How does a binder grip a site made mostly of β-strands and loops, where small greasy side chains lie among amides, acids and exposed backbone? It has to cover the nonpolar patches without leaving the polar groups short of partners. The target here is a WGR domain-containing protein from Bacteroidota, and the binder is a nanobody. All structures and binding effects below are computed, and only experiments could confirm them.

Target sequence: MDRYRINFVCNKLPDQKTGLSGFKVGENYEGRAFNGLFEINAKWGSGNESKLISKSLFDEYFELVQENQYVKNSA

Starting nanobody: QVQLQESGGGLVQAGDSLRLSCAASGRTSSTRYMGWFRQAPGKEREFVAGIFVRNGNTHYADFVKGRFTISRDNVKNTVYLQMNSLKPEDTAVYYCAAASESRGVLEVGGMDYWGQGTQVTVSS

The predicted pose of the binder on its target:
Amino acid sequence: MDRYRINFVCNKLPDQKTGLSGFKVGENYEGRAFNGLFEINAKWGSGNESKLISKSLFDEYFELVQENQYVKNSA
Amino acid sequence: QVQLQESGGGLVQAGDSLRLSCAASGRTSSTRYMGWFRQAPGKEREFVAGIFVRNGNTHYADFVKGRFTISRDNVKNTVYLQMNSLKPEDTAVYYCAAASESRGVLEVGGMDYWGQGTQVTVSS
């Protein structure tokens, strides 16, 4: 299955137990999504490895930002 | 469209508290984020505090250091900024802002709607 790019905002700092680090609340990030999973990294090209997380874990700390999709679908 | 109206500004002394209010009206159901920005004379408008509508999570600029609290009344569509331990450097026009998506929420350019501002002046 192909991966596609996503943009998201951090709306809550991840708990240290999750292994998710480097995020700041209010900042936007880029990642990828496929098969209902999310591949994310606070900083691309920094040497940090990306994490593959579930939708439920993603939704706990992050929110997708897809302007045209959300606006058009809610109308 | 969304209309925002700030109130609660004024002249206070250092150490005092002040509570700002922002009433939202119009098409408020599409709003995903609300926040407060401020602009001191000769400076650019800067982020102060914000709240995400989806889950109520809040966040603050570093200079706030626990002195301000943002909250939201969903029934009244009103956002508040409780400002405690005010300092002369907090003197600014405070603006309420709203965005239909949570993109660039720490930046002026990420906001879709603005209030007209309320003056806060803190004397030493």
């Amino acid at each position: 299955m192909d991966r596609y790019r996503i943009n998201f905002v951090c709306n809550k700092l991840p708990d240290q137990k999750t292994g998710l680090s480097g995020f700041k609340v209010g900042e936007n990030y880029e990642g990828r999504a496929f098969n209902g999973l999310f591949e994310i990294n606070a900083k691309w090209g920094s040497g940090n490895e990306s994490k593959l997380i579930s939708k439920s874990l993603f939704d706990e700390y992050f929110e997708l930002v897809q302007e045209n999709q959300y606006v058009k679908n809610s109308a | 469209q969304v209309q925002l109206q700030e109130s609660g500004g004024g002249l206070v002394q250092a150490g005092d508290s002040l509570r700002l209010s922002c009433a939202a009206s119009g098409r408020t159901s599409s709003t995903r984020y609300m926040g407060w920005f401020r602009q001191a004379p000769g400076k650019e408008r800067e982020f102060v505090a914000g709240i995400f509508v989806r889950n109520g999570n809040t966040h603050y600029a570093d200079f706030v250091k626990g002195r301000f609290t943002i909250s939201r009344d969903n029934v009244k569509n009103t956002v508040y900024l409780q400002m405690n331990s005010l300092k002369p450097e907090d003197t600014a026009v405070y603006y309420c802002a709203a965005a239909s998506e949570s993109r660039g929420v720490l930046e002026v350019g990420g906001m879709d709607y603005w209030g007209q501002g309320t003056q806060v002046t803190v004397s030493s």

Numbering runs sequentially along each chain, not by an antibody scheme. At the start, the nanobody's CDR2 uses Phe52, Asn55, Asn57 and His59 to meet target Val9, Asn11 and Val25. Its CDR3, from Glu101 to Leu106, runs past target Val9, Gly26, Asn28, Val65 and Glu67. Every edit is made in the nanobody, and each design is compared with the template, meaning the best design so far.

What does F52A/R54K do in CDR2? It scores below the template and cannot be placed reliably on the target. Phe52 rests against target Val9 and Asn11, while Arg54 only grazes Asp59 and Glu63. Lysine keeps the charge but alanine removes the ring, so lost packing is a plausible cause, though the edits are not separated.

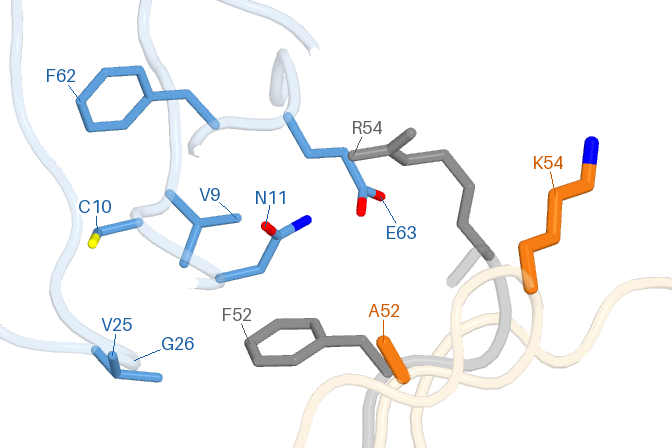
F52A/R54K overlaid on the template's pose near target Val9, Asn11 and Glu63, with old side chains gray, new ones orange and target residues blue. The close-ups each come from a single predicted structure, whose polar contacts are dashed; the text follows the consensus of the predictions, so the two can differ.

How does N57R/S102N/R103G fare? Predicted affinity falls, and the pose becomes uncertain. In the template, Asn57 hydrogen-bonds to the backbone of target Asn11, Ser102 touches Val9 and bonds through its backbone to Asn28, and Arg103 lies against Val65. All of these are put at risk together, so no single edit can be blamed.

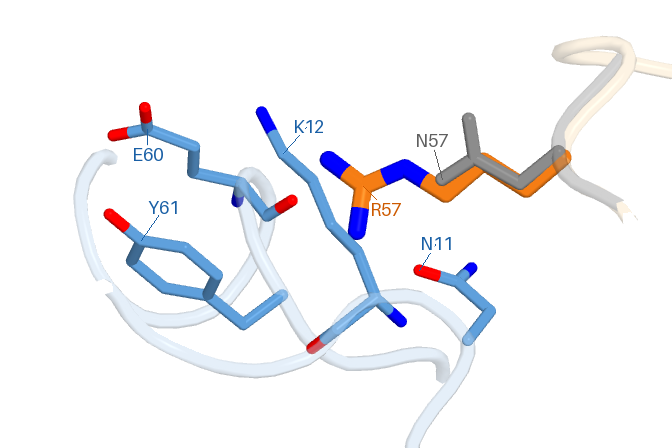
N57R overlaid on the template's pose near target Asn11, Lys12 and Glu60.

What happens with F52W/S102T? The design scores about level, and the template stays. Trp52 covers target Val9 and Asn11 as phenylalanine does, and Thr102 still reaches Val9 and Asn28. Elsewhere, gains and losses seem to offset each other: binder Arg32 finds the backbone of Val65, for example, while Asn57 lets go of the backbone of Asn11. A larger aromatic ring appears to be tolerated at position 52.

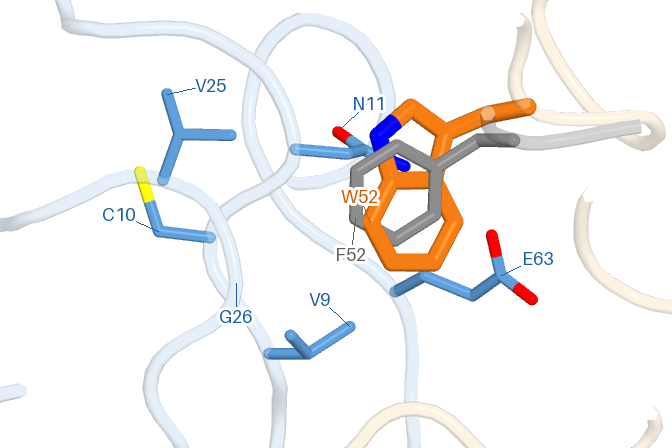
F52W beside target Val9, Asn11 and Val25.

What is the effect of N55L alone? The modelled interaction gets weaker, with no dependable pose. Binder Asn55 hydrogen-bonds to target Asn11. Leucine is similar in size but cannot make that bond, which suggests that polarity matters here.

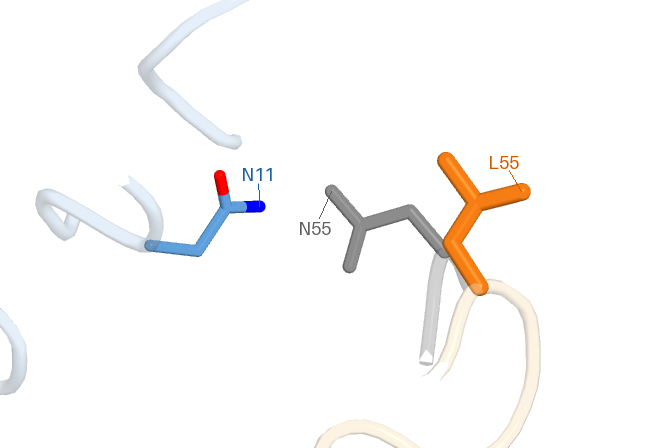
N55L overlaid on the template's pose beside target Asn11.

Where does E101L/M111L in CDR3 lead? Predicted affinity rises, and this design becomes the template. Glu101 sits close to target Glu67, acid against acid. Leu101 instead leans on Val9 and bonds through its backbone to Asn28, while binder Val105 gains a backbone-to-backbone hydrogen bond with Gly26. Relief of charge repulsion is a likely explanation. Position 111 has no steady target contact before or after, but an indirect contribution cannot be excluded.

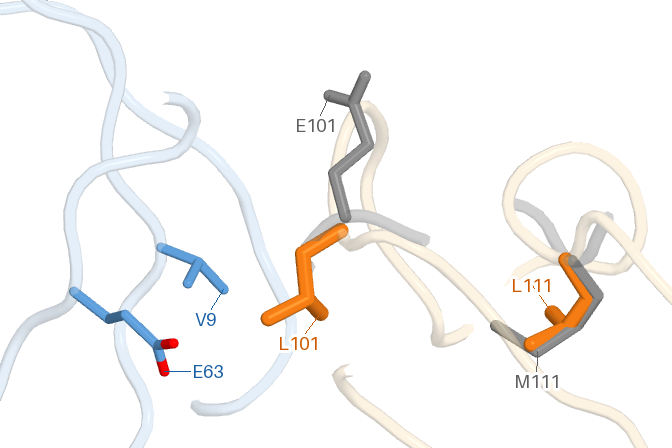
E101L/M111L, with the old binder overlaid on the new pose, near target Val9 and Glu63.

How does F52L/N55F/G104R compare? It scores far below the template, and its position on the target is unresolved. Phe52, now against target Asn11 and Val25, loses its ring, and Asn55 loses the amide that bonds to Asn11. Gly104, which just brushes Gly26 and Asn28, takes on a long charged side chain. Any of these could contribute.

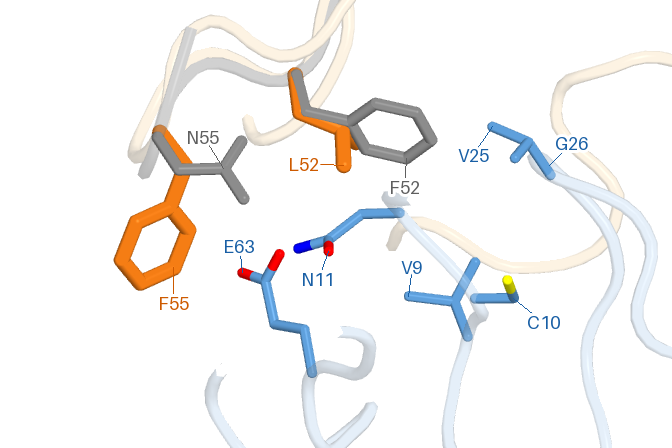
F52L/N55F overlaid on the template's pose near target Val9, Asn11 and Val25.

What comes of L106N in CDR3? Predicted affinity is essentially unchanged, so the edit is not kept. Leu106 lies against target Lys24, whereas Asn106 touches Gly26 and hydrogen-bonds to Glu27 and the backbone of Val25. Meanwhile, binder residues 101 and 102 lose their backbone bonds to Asn28, which may cancel the benefit.

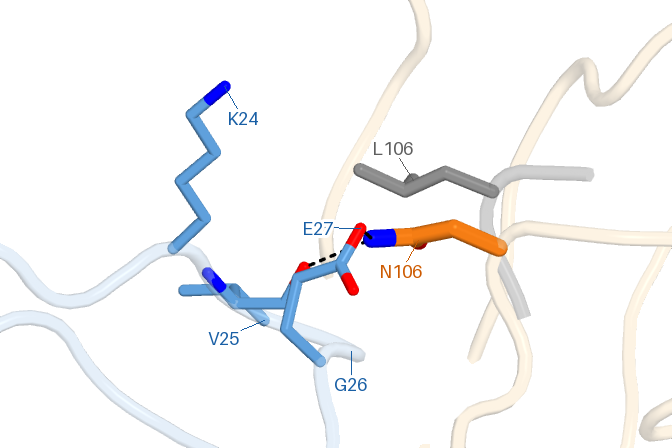
L106N beside target Lys24, Val25, Gly26 and Glu27.

And H59K/L101V/L106I? The modelled interaction gets much weaker, and no trustworthy pose emerges. Binder His59 contacts target Val25, Leu101 contacts Val9, and Leu106 contacts Lys24. Lysine brings a charge toward a nonpolar residue, while valine and isoleucine branch close to the backbone and may constrain the loop differently. Their separate effects are unknown.

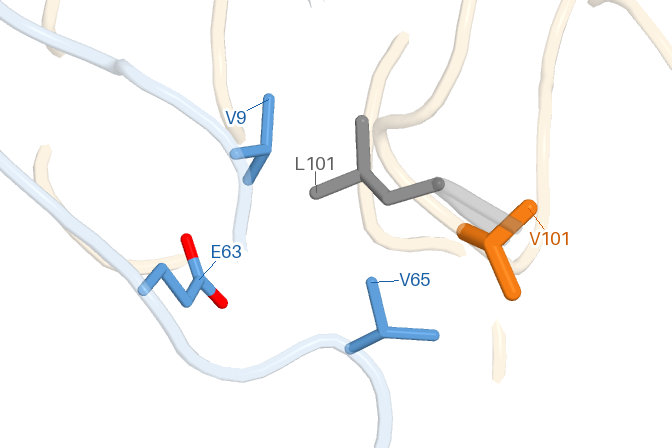
L101V overlaid on the template's pose near target Val9, Glu63 and Val65.

What does L106Y do by itself? Predicted affinity falls sharply, leaving the pose in doubt. Tyrosine replaces the leucine beside target Lys24 with a larger, rigid ring. That ring may be hard to fit along this stretch of target backbone, although no reliable contacts are available to show it.

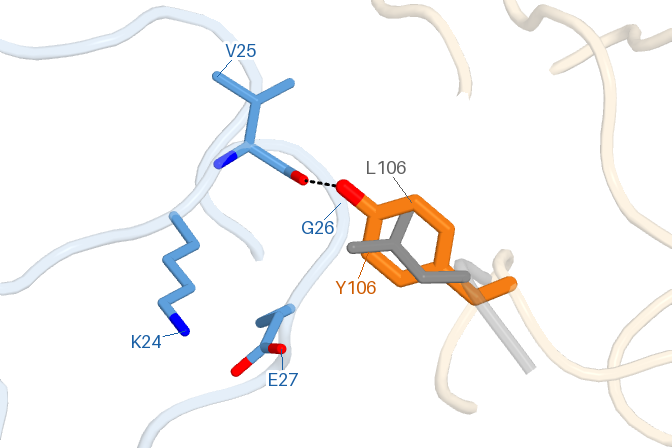
L106Y with target Lys24, Val25, Gly26 and Glu27.

How does CDR3 respond to S102P/G104N/V108P? This design scores above the template and replaces it. Pro102 keeps serine's backbone bond to target Asn28 and adds packing against Val9 and Val65. Asn104 also bonds to Asn28 through its backbone, where glycine made little contact, and position 108 remains without a steady partner. Binder Arg54 gains a salt bridge to Glu63, though Leu101 leaves Val9 and Asn28, and Val105 loses its bond to Gly26. The prolines may steady the loop in a useful shape, but the credit belongs to the set.

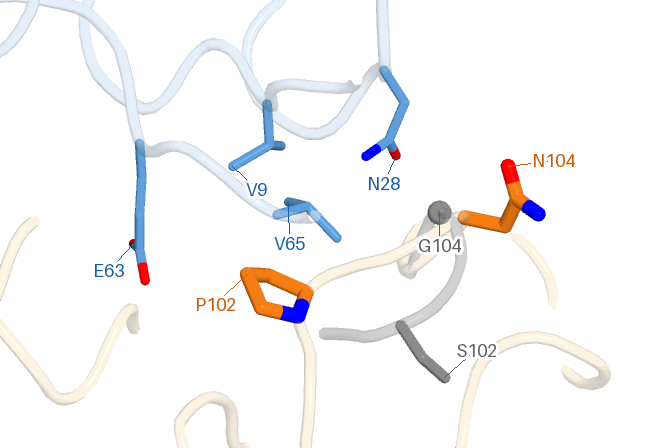
S102P/G104N, with the old binder overlaid on the new pose, near target Val9, Asn28 and Val65.

What follows from R32N/F52L? The modelled interaction weakens greatly, without a credible pose. Arg32, in CDR1, forms a salt bridge with target Glu63 and hydrogen-bonds to the backbone of Leu64. Asparagine has neither its charge nor its reach. The ring of Phe52 is removed from Val9 and Asn11 at the same time, so the cost cannot be divided between them.

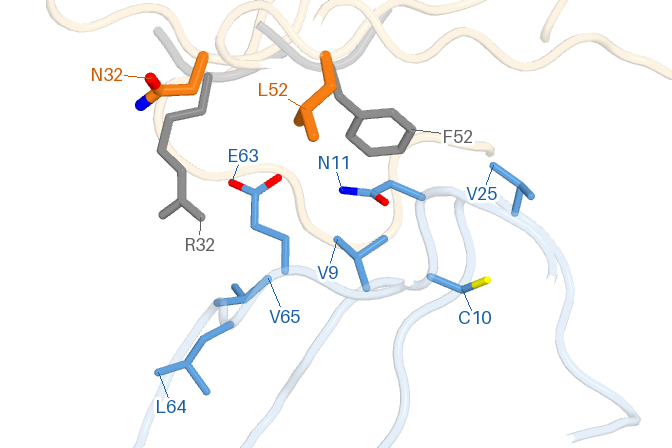
R32N/F52L overlaid on the template's pose near target Val9, Asn11, Glu63 and Leu64.

What about F52N/V105N? It scores far below the template, and the binder has no well-defined placement. Phe52 covers target Val9 and Asn11, and Val105 sits against Gly26. Both become amides, which probably serve these packing roles poorly and are costly to take out of water.

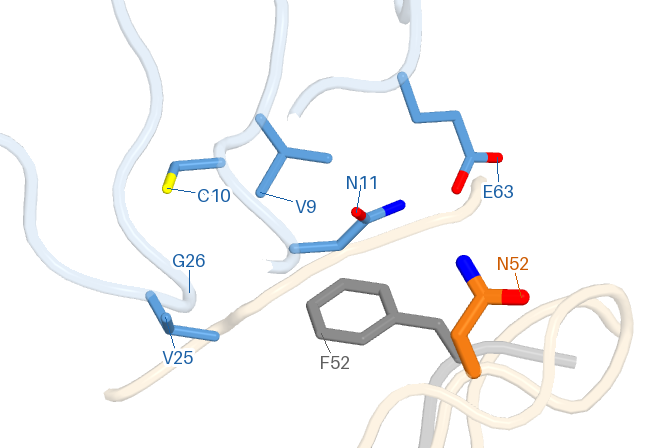
F52N overlaid on the template's pose near target Val9, Asn11 and Val25.

How does L106F perform? Predicted affinity drops steeply. Leu106 now rests on target Gly26, and Phe106 touches both Gly26 and Val25, so the contacts do not explain the loss. Taken with the tyrosine result, it suggests that an aromatic ring is a poor fit at this position.

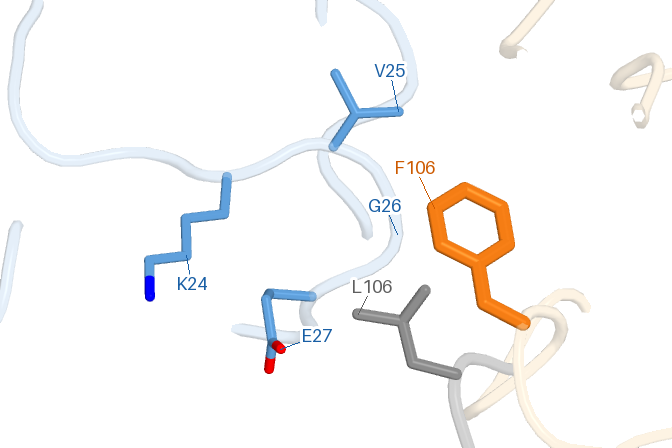
L106F beside target Val25, Gly26 and Glu27.

What does L106N do on the present template? The modelled interaction gets stronger, and the edit is carried forward. Asn106 trades leucine's contact with target Gly26 for a hydrogen bond to the backbone of Val25, and binder Val105 regains its backbone bond with Gly26. This time the bonds to Asn28 survive. The same edit was neutral before S102P/G104N/V108P, so its value seems to depend on the surrounding loop.

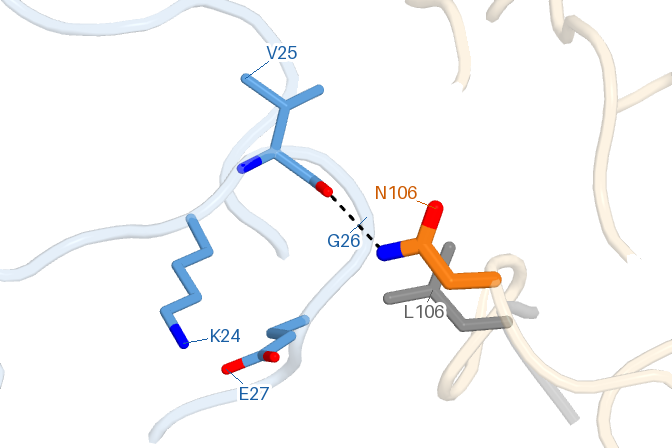
L106N with target Lys24, Val25, Gly26 and Glu27.

Where does F52L/N106D land? Far below the template, with an unreliable pose. Phe52 now spans target Val9, Asn11 and Val25, and leucine offers less surface. Aspartate cannot donate a side-chain hydrogen bond to the backbone of Val25 as Asn106 can, and it brings negative charge near target Glu27. Either edit could be responsible.

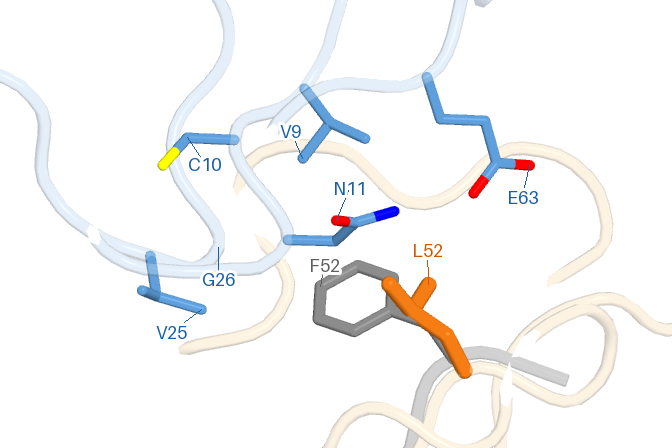
F52L overlaid on the template's pose near target Val9, Asn11 and Val25.

What is the result of S100R/P102S/N106G? Predicted affinity falls a long way, and the pose is no longer clear. Ser100 has no steady target contact, but Pro102 lies against target Val9 and Val65, and Asn106 bonds to the backbone of Val25. Removing the proline ring and the amide may loosen both the loop and its hold, while the arginine's part is unknown.

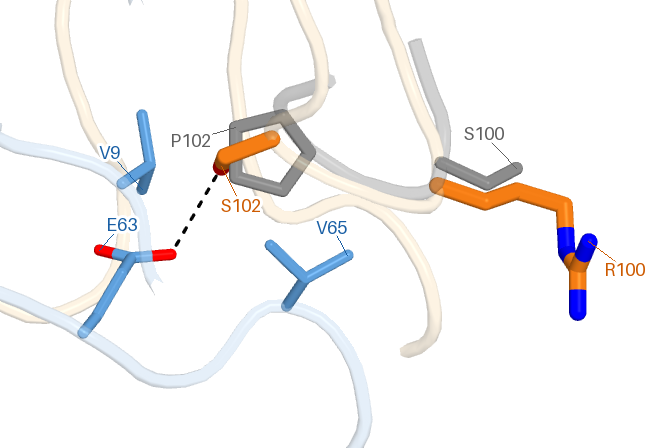
S100R/P102S near target Val9, Glu63 and Val65.

What does F52L do alone? It scores far below the template and yields no convincing pose. Leucine is still hydrophobic, so greasiness alone seems insufficient: a broad, flat ring probably covers target Val9, Asn11 and Val25 better. This edit could account for much of the loss in the earlier combinations containing it, leaving its companions' effects unsettled.

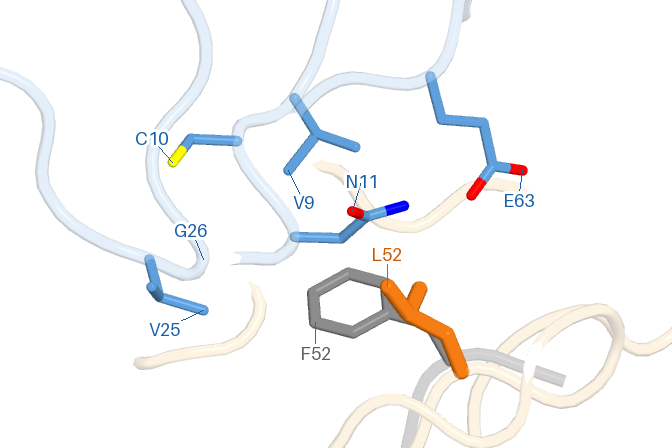
F52L overlaid on the template's pose among target Val9, Asn11, Val25 and Gly26.

The best design overall carries E101L/S102P/G104N/L106N/V108P/M111L. It scores far above the starting nanobody, and its modelled interface is moderately confident.

Final nanobody: QVQLQESGGGLVQAGDSLRLSCAASGRTSSTRYMGWFRQAPGKEREFVAGIFVRNGNTHYADFVKGRFTISRDNVKNTVYLQMNSLKPEDTAVYYCAAASLPRNVNEPGGLDYWGQGTQVTVSS

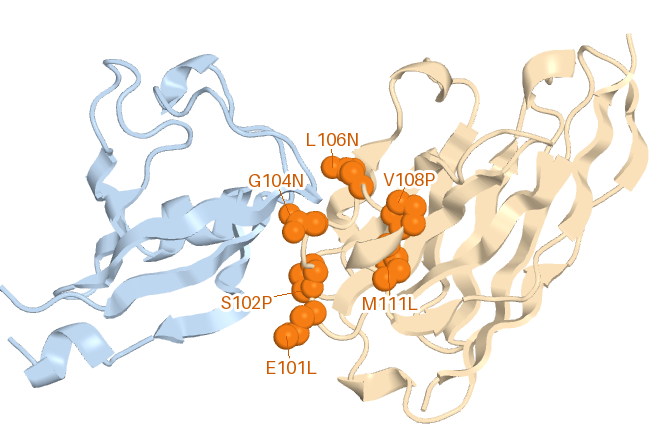
The whole final complex, with the target pale blue, the binder pale orange and side chains that differ from the start as orange spheres.

For this target, the predictions favor an aromatic ring at binder position 52, over target Val9, Asn11 and Val25. Phenylalanine serves, and tryptophan is tolerated in the one combination tried. Around it, they favor amides at binder positions 55 and 57 near Asn11, although Asn55 shows no steady bond in the final model. Binder His59 stays against Val25, and Arg32 and Arg54 pair with target Glu63, but none of these three is tested alone.

In CDR3, the predictions favor nonpolar Leu101 and Pro102 over the patch formed by target Val9 and Val65, with binder Arg103 reaching Val65 and Gln66. The backbone of binder residues 102 and 104 bonds to target Asn28, and that of Val105 to Gly26. With this loop in place, a small neutral amide suits position 106, where it meets the backbone of Val25. The changes to avoid are losing the ring at 52, putting leucine at 55, adding an aromatic ring at 106 and, probably, placing an acid at 101 near target Glu67.